# Side-chain substitutions in a minibinder against ErpA

The target was the iron-sulfur cluster insertion protein ErpA from Psychromonas ingrahamii.

Target sequence: MTSEVQVEVAMPIYFSDSAANKVKGLIAEEENPNMKLRVYVTGGGCSGFSYGFTFAETANEDDTKIENAGVTLLVDPMSLQYLVGGTVDYTNGLEGSRFFVNNPNATATCGCGSSFSM

Starting binder sequence: GYRFIQLGAFDDDRNNVEFQYYVRRDGLSGVLTMTLTLDEDTGLLRVRWYVSNPEYTDIRRSLERIIREAKREARRLLAAARQ

A model of the two together, with the target as the first chain:
């Protein structure tokens, strides 16, 4: 008897349309189709941990890749543990514009949107 | 020269604005963080910054324009937040 196990692959982190479209515009302005957005977590900040954003042209072997609108978001394995279930998003409002993480495990963010506590 | 791509510009309270830029030159890359604080007594903006890539030893000369633009944008963001 053989049984088939259906493995659901949940997205470990979400990459919003708003953020993906912002990166797509930056790729066009920079004329660099290989640009990928990287989100990472470091210690520090006003709440004990900080999110950061940068660009990379290549993924590391152990990166998690999330694609939306033809744009790739990269997350290293150490940072991923803090980001699971969260959304990388982009806002443009009265307090300014930025990439940020909406993290269900966070209790507070600093004004820049890059700090959180657990 | 250095190329700067704004990652964010955000007013985190009434007197502080933070800017982050992806910074690139000749295959090197880094992140510039710049914080501008309004001194309400003088009306001047105090600027502090750092860049993550230590190989950017001469970036200071390239920052004069960016700091001038950041001061202008910071004043706009702080003014809008008070409305």
């Amino acid at each position: 008897m053989t049984s088939e196990v259906q493995v659901e692959v949940a997205m470990p982190i979400y990459f919003s349309d708003s953020a993906a479209n912002k990166v797509k515009g930056l790729i066009a302005e920079e004329e660099n189709p290989n640009m990928k957005l990287r989100v990472y977590v470091t210690g520090g900040g006003c709440s004990g941990f900080s999110y950061g954003f940068t660009f990379a042209e290549t993924a590391n072997e152990d990166d998690t890749k999330i694609e939306n609108a033809g744009v790739t978001l990269l997350v290293d394995p150490m940072s991923l543990q803090y980001l699971v279930g969260g959304t990388v998003d982009y806002t443009n409002g009265l307090e300014g514009s930025r990439f940020f993480v909406n993290n269900p495990n966070a209790t507070a963010t600093c004004g820049c949107g890059s700090s959180f506590s657990m | 020269g250095y190329r700067f791509i704004q990652l964010g510009a955000f007013d985190d309270d009434r007197n502080n604005v933070e800017f982050q830029y992806y910074v690139r030159r000749d295959g090197l890359s880094g992140v510039l963080t710049m914080t501008l604080t309004l001194d309400e007594d003088t009306g001047l903006l105090r600027v502090r910054w750092y860049v993550s890539n230590p190989e950017y030893t001469d970036i200071r000369r390239s920052l004069e324009r960016i700091i001038r633009e950041a001061k202008r944008e910071a004043r706009r963001l702080l003014a809008a937040a008070r409305q």

However plausible they seem, all structures and binding effects described here were computed, not measured.

## The first strand

The binder substitution p.Ile5Leu likely made for looser binding than in the starting design, the initial baseline. Ile5, on the first strand, had rested against the target's Leu26 and Glu30. Leucine is just as large but branches farther from the backbone, which may have altered the fit, though the variant could not be placed reliably enough to tell.

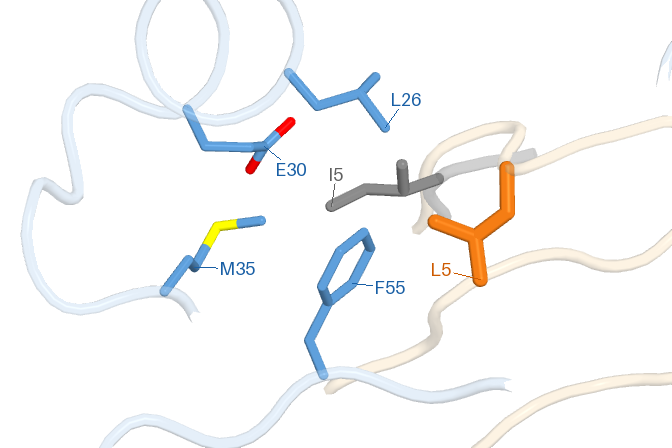
The p.Ile5Leu variant laid onto the baseline pose, with the old side chain in gray, the new one in orange, and target residues Leu26, Glu30, Met35 and Phe55 in blue. These views use one predicted model apiece and draw its polar contacts as dashes; the text goes by what most predictions agree on, which may be fewer bonds.

Carrying p.Leu7Arg, the binder was predicted to interact far more weakly than the baseline. Leu7 had nestled against the target's Phe55 and Phe99. No trustworthy pose emerged with arginine, plausibly because burying a charge in this hydrophobic patch was costly.

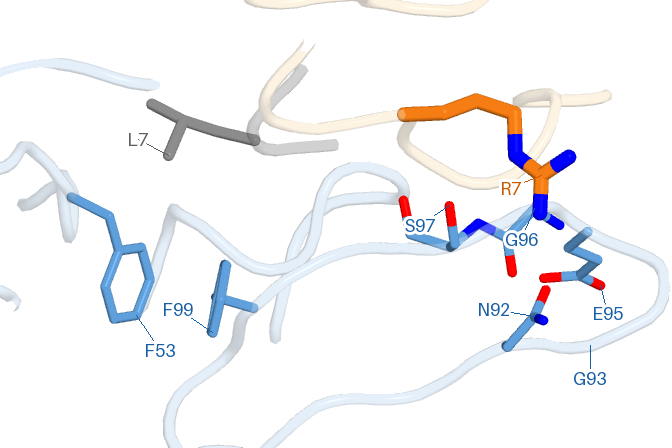
p.Leu7Arg overlaid on the baseline pose, near target residues Phe53, Ser97 and Phe99.

For modelled binding, p.Phe10Asp was very harmful. The binder's Phe10 had lain against the target's Arg98 and Cys112. Aspartate could in principle pair with the arginine, but it lacks the ring's broad packing surface, which may be why the model found no convincing arrangement.

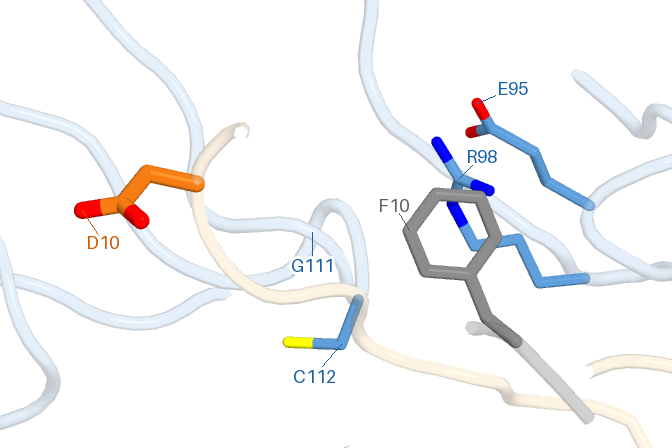
p.Phe10Asp overlaid on the baseline pose, with target residues Glu95, Arg98 and Cys112.

The predicted outcome of p.Asp12Thr was an improvement, and this variant became the baseline. Asp12 had only grazed the target's Cys112, and threonine made no lasting contact, so the contacts did not explain the gain. Threonine's general preference for strands may have contributed.

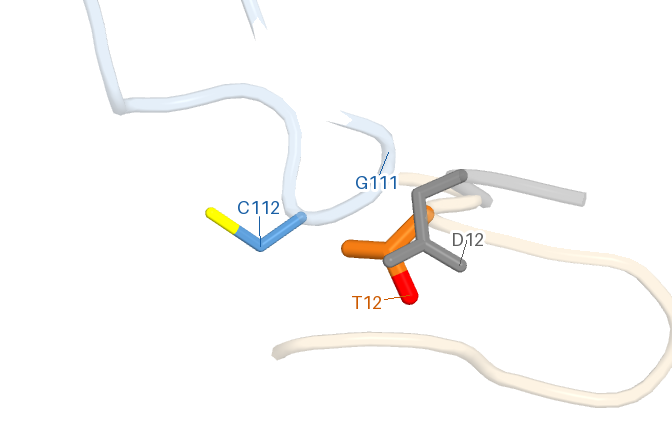
p.Asp12Thr beside target residues Gly111 and Cys112.

## The helix and sheet around the target's Glu95 loop

After p.Leu77Tyr, the binder likely bound much more loosely. Leu77, on the binder's helix, had brushed the target's loop at Leu94, Glu95 and Gly96. With tyrosine the complex had no dependable pose. The rigid ring may have fitted poorly beside the loop.

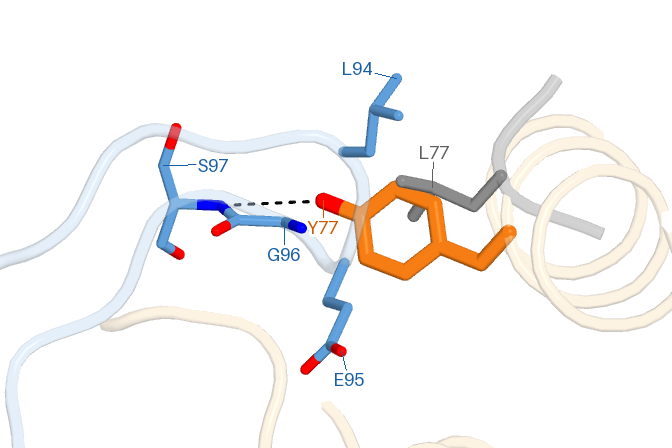
p.Leu77Tyr with target residues Leu94, Glu95, Gly96 and Ser97.

A variant combining p.Ala9Gly, p.Phe10Leu and p.Glu18Asp was judged far worse than the baseline in predicted binding. The binder's Ala9 had shared a backbone hydrogen bond with the target's Ser97, and Phe10 had leaned on the target's Arg98, while Glu18, on the second strand, had no regular partner. The variant's placement was uncertain. A floppier strand or the missing ring could each have mattered.

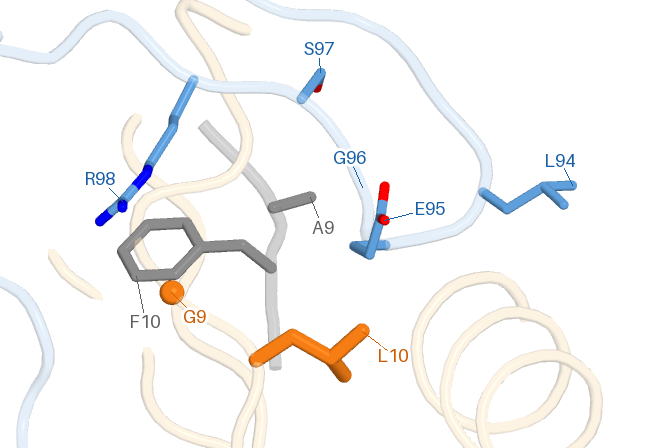
p.Phe10Leu and p.Ala9Gly superimposed on the baseline pose, along target residues Leu94 through Arg98.

Together, p.Leu7Ile, p.Gly8Leu and p.Val31Leu likely made a far looser binder. In the baseline, Leu7 had met the target's Phe55 and Phe99, Gly8 had skimmed its Ser97 and Arg98, and third-strand Val31 had lightly touched its Phe53 and Thr54. Added bulk or altered branching may have spoiled the fit, but no reliable pose was available to show how.

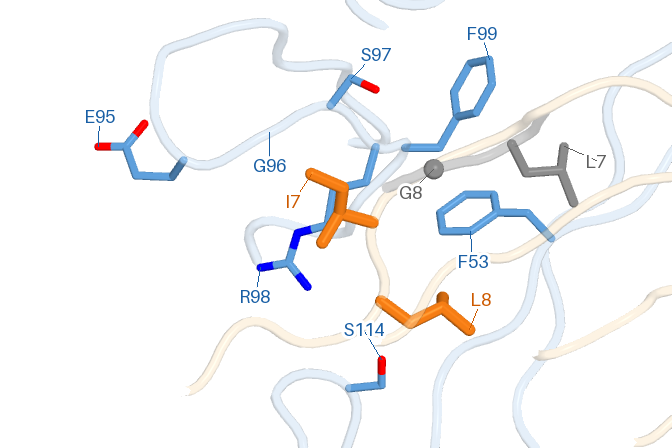
p.Leu7Ile and p.Gly8Leu superimposed on the baseline pose, near target residues Phe53, Ser97, Arg98 and Phe99.

With p.Leu7Trp, p.Asp11Asn and p.Thr12Phe, the computed interaction was weaker than the baseline's. Trp7 kept the target's Phe55 and Phe99 and also reached its Leu26 and Phe53. Asn11 formed a backbone hydrogen bond with the target's Glu95, and Phe12 just reached its Cys112. However, the binder's Ile5 traded the target's Leu26 for Glu29, suggesting that the large indole made its contacts at a neighbor's expense.

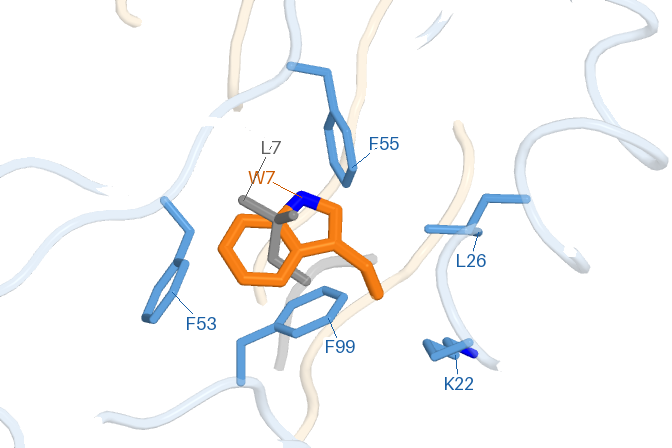
p.Leu7Trp among target residues Leu26, Phe53, Phe55 and Phe99.

For predicted binding, the combination of p.Asp13Glu, p.Glu18Ile and p.Leu77Lys was highly damaging. Binder positions 13 and 18 had no stable contact before or after. Lys77 retained only a faint touch on the target's Gly96, losing those on Leu94 and Glu95. That made the lysine a reasonable suspect, although it was never tested alone.

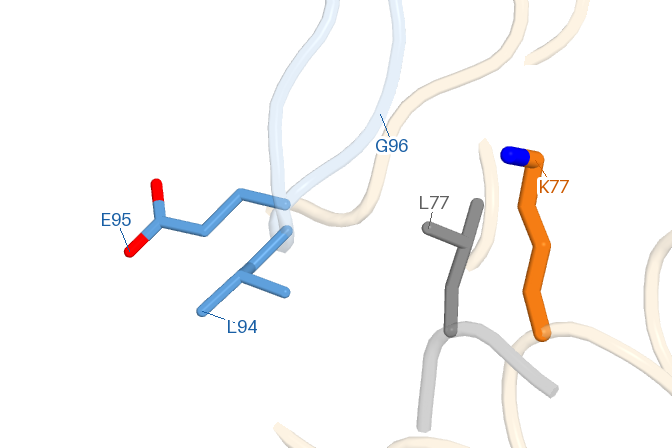
p.Leu77Lys next to target residues Leu94, Glu95 and Gly96.

The outcome of p.Asp11Ala was a large improvement in modelled engagement, and it joined Thr12 in the baseline. Asp11 had hardly met the target's Glu95, whereas Ala11 formed a backbone-to-backbone hydrogen bond with it. The binder's Phe10 also gained packing against the target's Thr91 and Glu95, as did the binder's Val31 against the target's Thr54. Removing a negative charge beside a glutamate probably let the strand settle closer.

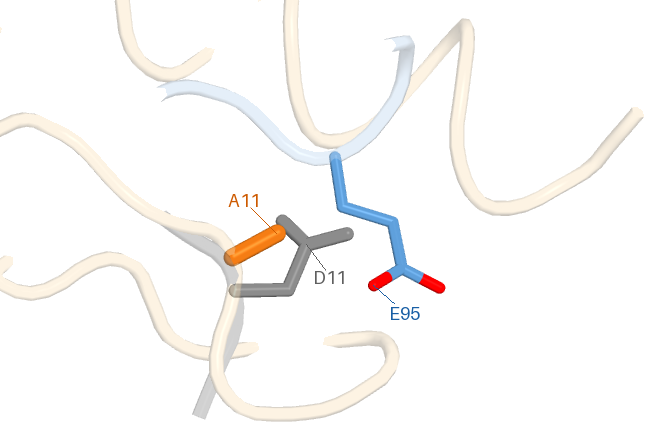
p.Asp11Ala opposite target residue Glu95.

## Around the target's Leu26, Glu30 and Phe55

After p.Ile5Phe, p.Tyr22Val and p.Leu77Gln, the binder likely held on far more loosely. Phe5 added the target's Phe55 to isoleucine's contacts, and second-strand Val22 met the target's Thr54 as well as Phe55. Gln77 hydrogen-bonded to the backbone of the target's Gly96, where leucine had packed. Meanwhile, the binder's Leu7 shifted from the target's Phe55 to Phe53, and the binder's Phe10 lost the target's Thr91 and Glu95. These disturbances may have outweighed the gains.

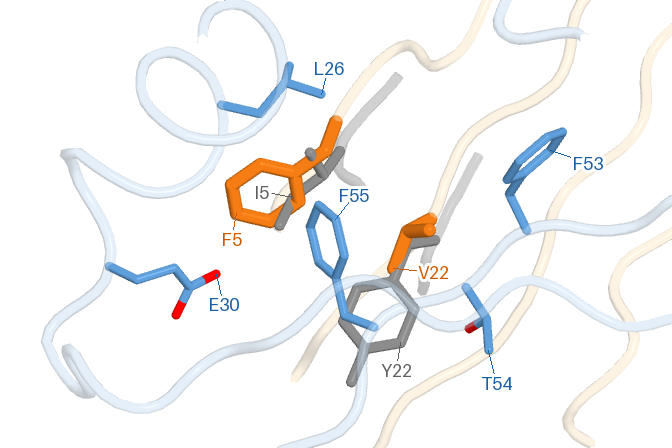
p.Ile5Phe and p.Tyr22Val with target residues Leu26, Glu30, Phe53, Thr54 and Phe55.

The variant with p.Arg3Glu, p.Leu7Tyr and p.Ala11Val was rated worse than the baseline in computed binding. Arg3's salt bridge to the target's Glu30 became an encounter between like charges, and Val11 lost the backbone bond to the target's Glu95. The binder's Phe10 also shed part of its packing. Tyr7 added the target's Phe99 and a backbone hydrogen bond with its Tyr90, apparently without making up the difference.

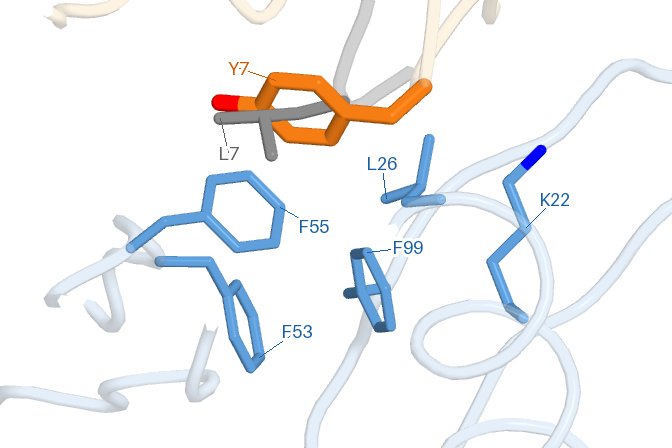
p.Leu7Tyr among target residues Leu26, Phe53, Phe55 and Phe99.

The trio p.Ile5Leu, p.Tyr56Phe and p.Ala80Tyr likely made a tighter binder, and all three were carried forward. Leu5 touched the target's Glu29 in addition to Leu26 and Glu30. On the binder's helix, Tyr80 lay against the target's Leu94, which alanine had scarcely reached, while binder loop position 56 had no consistent contact either way. Since p.Ile5Leu alone had fared worse in the starting design, either its effect depended on context or its companions compensated.

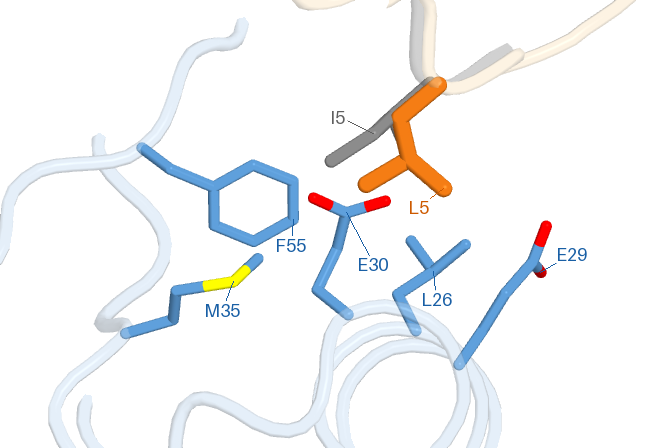
p.Ile5Leu with target residues Leu26, Glu29, Glu30, Met35 and Phe55.

## Facing the target's Leu94 and Arg98

Carrying p.Gly8Tyr, the binder formed a much weaker predicted interaction than the new baseline. Where glycine had just skirted the target's Ser97 and Arg98, tyrosine pressed against Arg98 and hydrogen-bonded to the target's Ser114. But the binder's Phe10 lost the target's Thr91 and Ser97. Side chains two apart on a strand point the same way, so the rings may have competed for room.

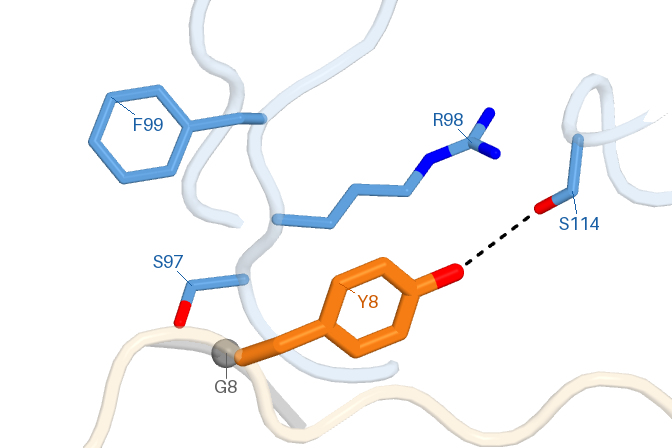
p.Gly8Tyr near target residues Ser97, Arg98, Phe99 and Ser114.

For expected binding, the reversion p.Tyr80Ala was essentially inconsequential, and the baseline kept tyrosine. Packing against the target's Leu94 dwindled to a light touch. That contact therefore seemed dispensable, and Tyr80 alone was unlikely to explain the earlier trio's gain.

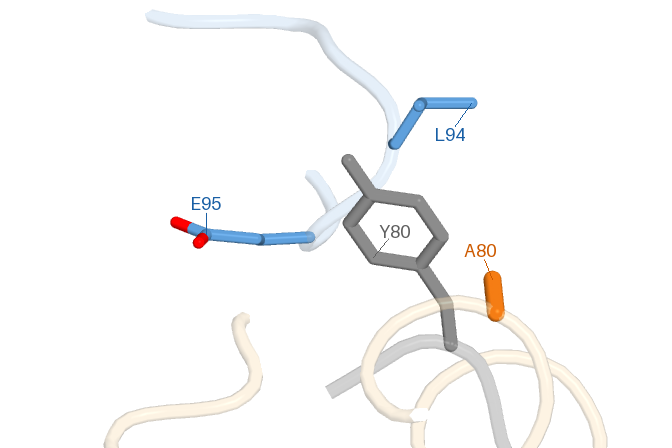
p.Tyr80Ala beside target residues Leu94 and Glu95.

On this baseline, the outcome of p.Phe10Asp was a loss in predicted engagement. Phe10 had spread across the target's Thr91, Glu95, Gly96, Ser97 and Arg98. Aspartate kept only Arg98, forming a salt bridge with it. The charge pair appeared to be a poor replacement for the ring's wide footprint.

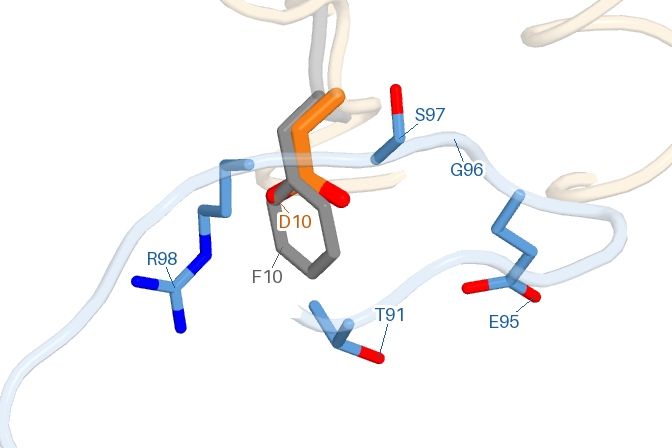
p.Phe10Asp with target residues Thr91 and Glu95 through Arg98.

After p.Leu5Phe, p.Phe10Arg and p.Tyr80Ile, binding was likely far looser. Phe5 lost the target's Leu26, while Ile80 met its Leu94 and Glu95. Arg10 hydrogen-bonded to the target's Ser114 and Cys112 backbone, but gave up most of the ring's packing and put a positive charge beside the target's Arg98. Despite new hydrogen bonds earlier in the strand, the binder's Ala11 lost its bond to the target's Glu95. Arg10 was a plausible cause, though its effect was not isolated.

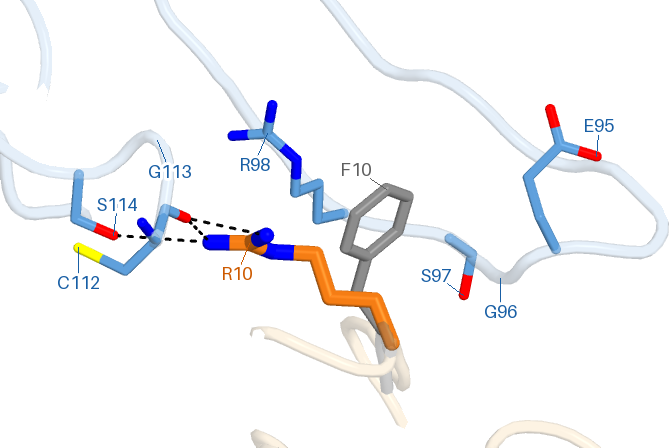
p.Phe10Arg near target residues Glu95, Arg98, Cys112 and Ser114.

## Across the binder's sheet

The p.Val31Asn variant was judged about equivalent to the baseline in modelled binding and was not retained. Valine had rested on the target's Thr54, whereas asparagine hydrogen-bonded to that residue and to the backbone of the target's Phe53. Polar and nonpolar contacts seemed to trade evenly here.

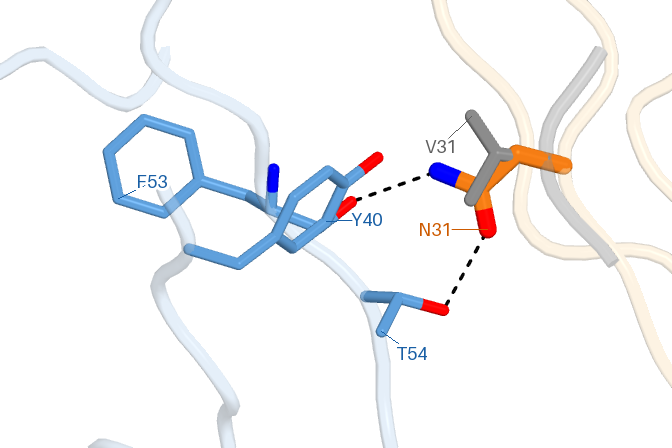
p.Val31Asn with target residues Tyr40, Phe53 and Thr54.

Combining p.Ala9Ser, p.Arg24Gly and p.Tyr80Glu likely made the binder far looser than the baseline. Ser9 preserved the backbone bond to the target's Ser97, and Glu80 still contacted its Leu94. Gly24, on the second strand, lost arginine's salt bridge to the target's Glu30, and the binder's Phe10 and Val31 both lost packing. The missing charge pair or a more flexible sheet may have contributed, but the substitutions' effects could not be separated.

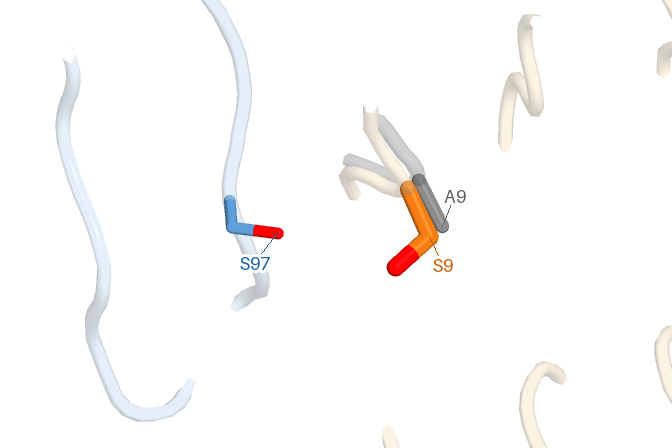
p.Ala9Ser opposite target residue Ser97.

## The whole interface

The best design carried p.Ile5Leu, p.Asp11Ala, p.Asp12Thr, p.Tyr56Phe and p.Ala80Tyr. It was predicted to bind far better than the starting design, with a confidently modelled interface.

Final binder sequence: GYRFLQLGAFATDRNNVEFQYYVRRDGLSGVLTMTLTLDEDTGLLRVRWYVSNPEFTDIRRSLERIIREAKREARRLLAYARQ

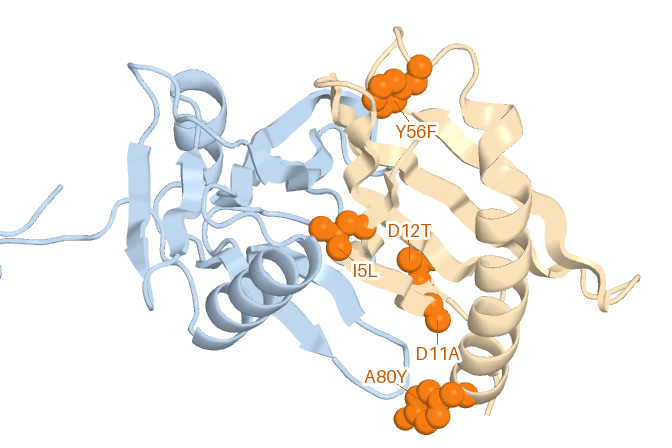
The final complex, with the target in pale blue, the binder in pale orange, and side chains that differ from the start as orange spheres.

The predictions favored a binder whose first strand lay along the target, with backbone hydrogen bonds from Ala9 and Ala11 to the target's Ser97 and Glu95, respectively. On that strand, they preferred a broad aromatic ring at position 10, hydrophobic leucine at 7 against the target's Phe55, and room-saving glycine at 8. Small, neutral alanine at 11 gave the largest predicted gain, and threonine outperformed aspartate at 12.

Around that core, the favored design had an aliphatic side chain at position 5 against the target's Leu26, Tyr22 against its Phe55, and Leu77 beside its Glu95 loop. The binder's Arg3 and Arg24 paired with the target's Glu30, although these arginines and Tyr22 were only changed in combinations. Binder position 31 tolerated asparagine, and position 80 tolerated alanine.

The predictions argued against charge at binder positions 7 and 10, an acid at 11, bulk at 8, and the replacements tried for Leu77. They also suggested judging each new contact by what happens to its neighbors: variants that gained contacts while eroding the packing of the binder's Phe10 were consistently predicted to bind worse.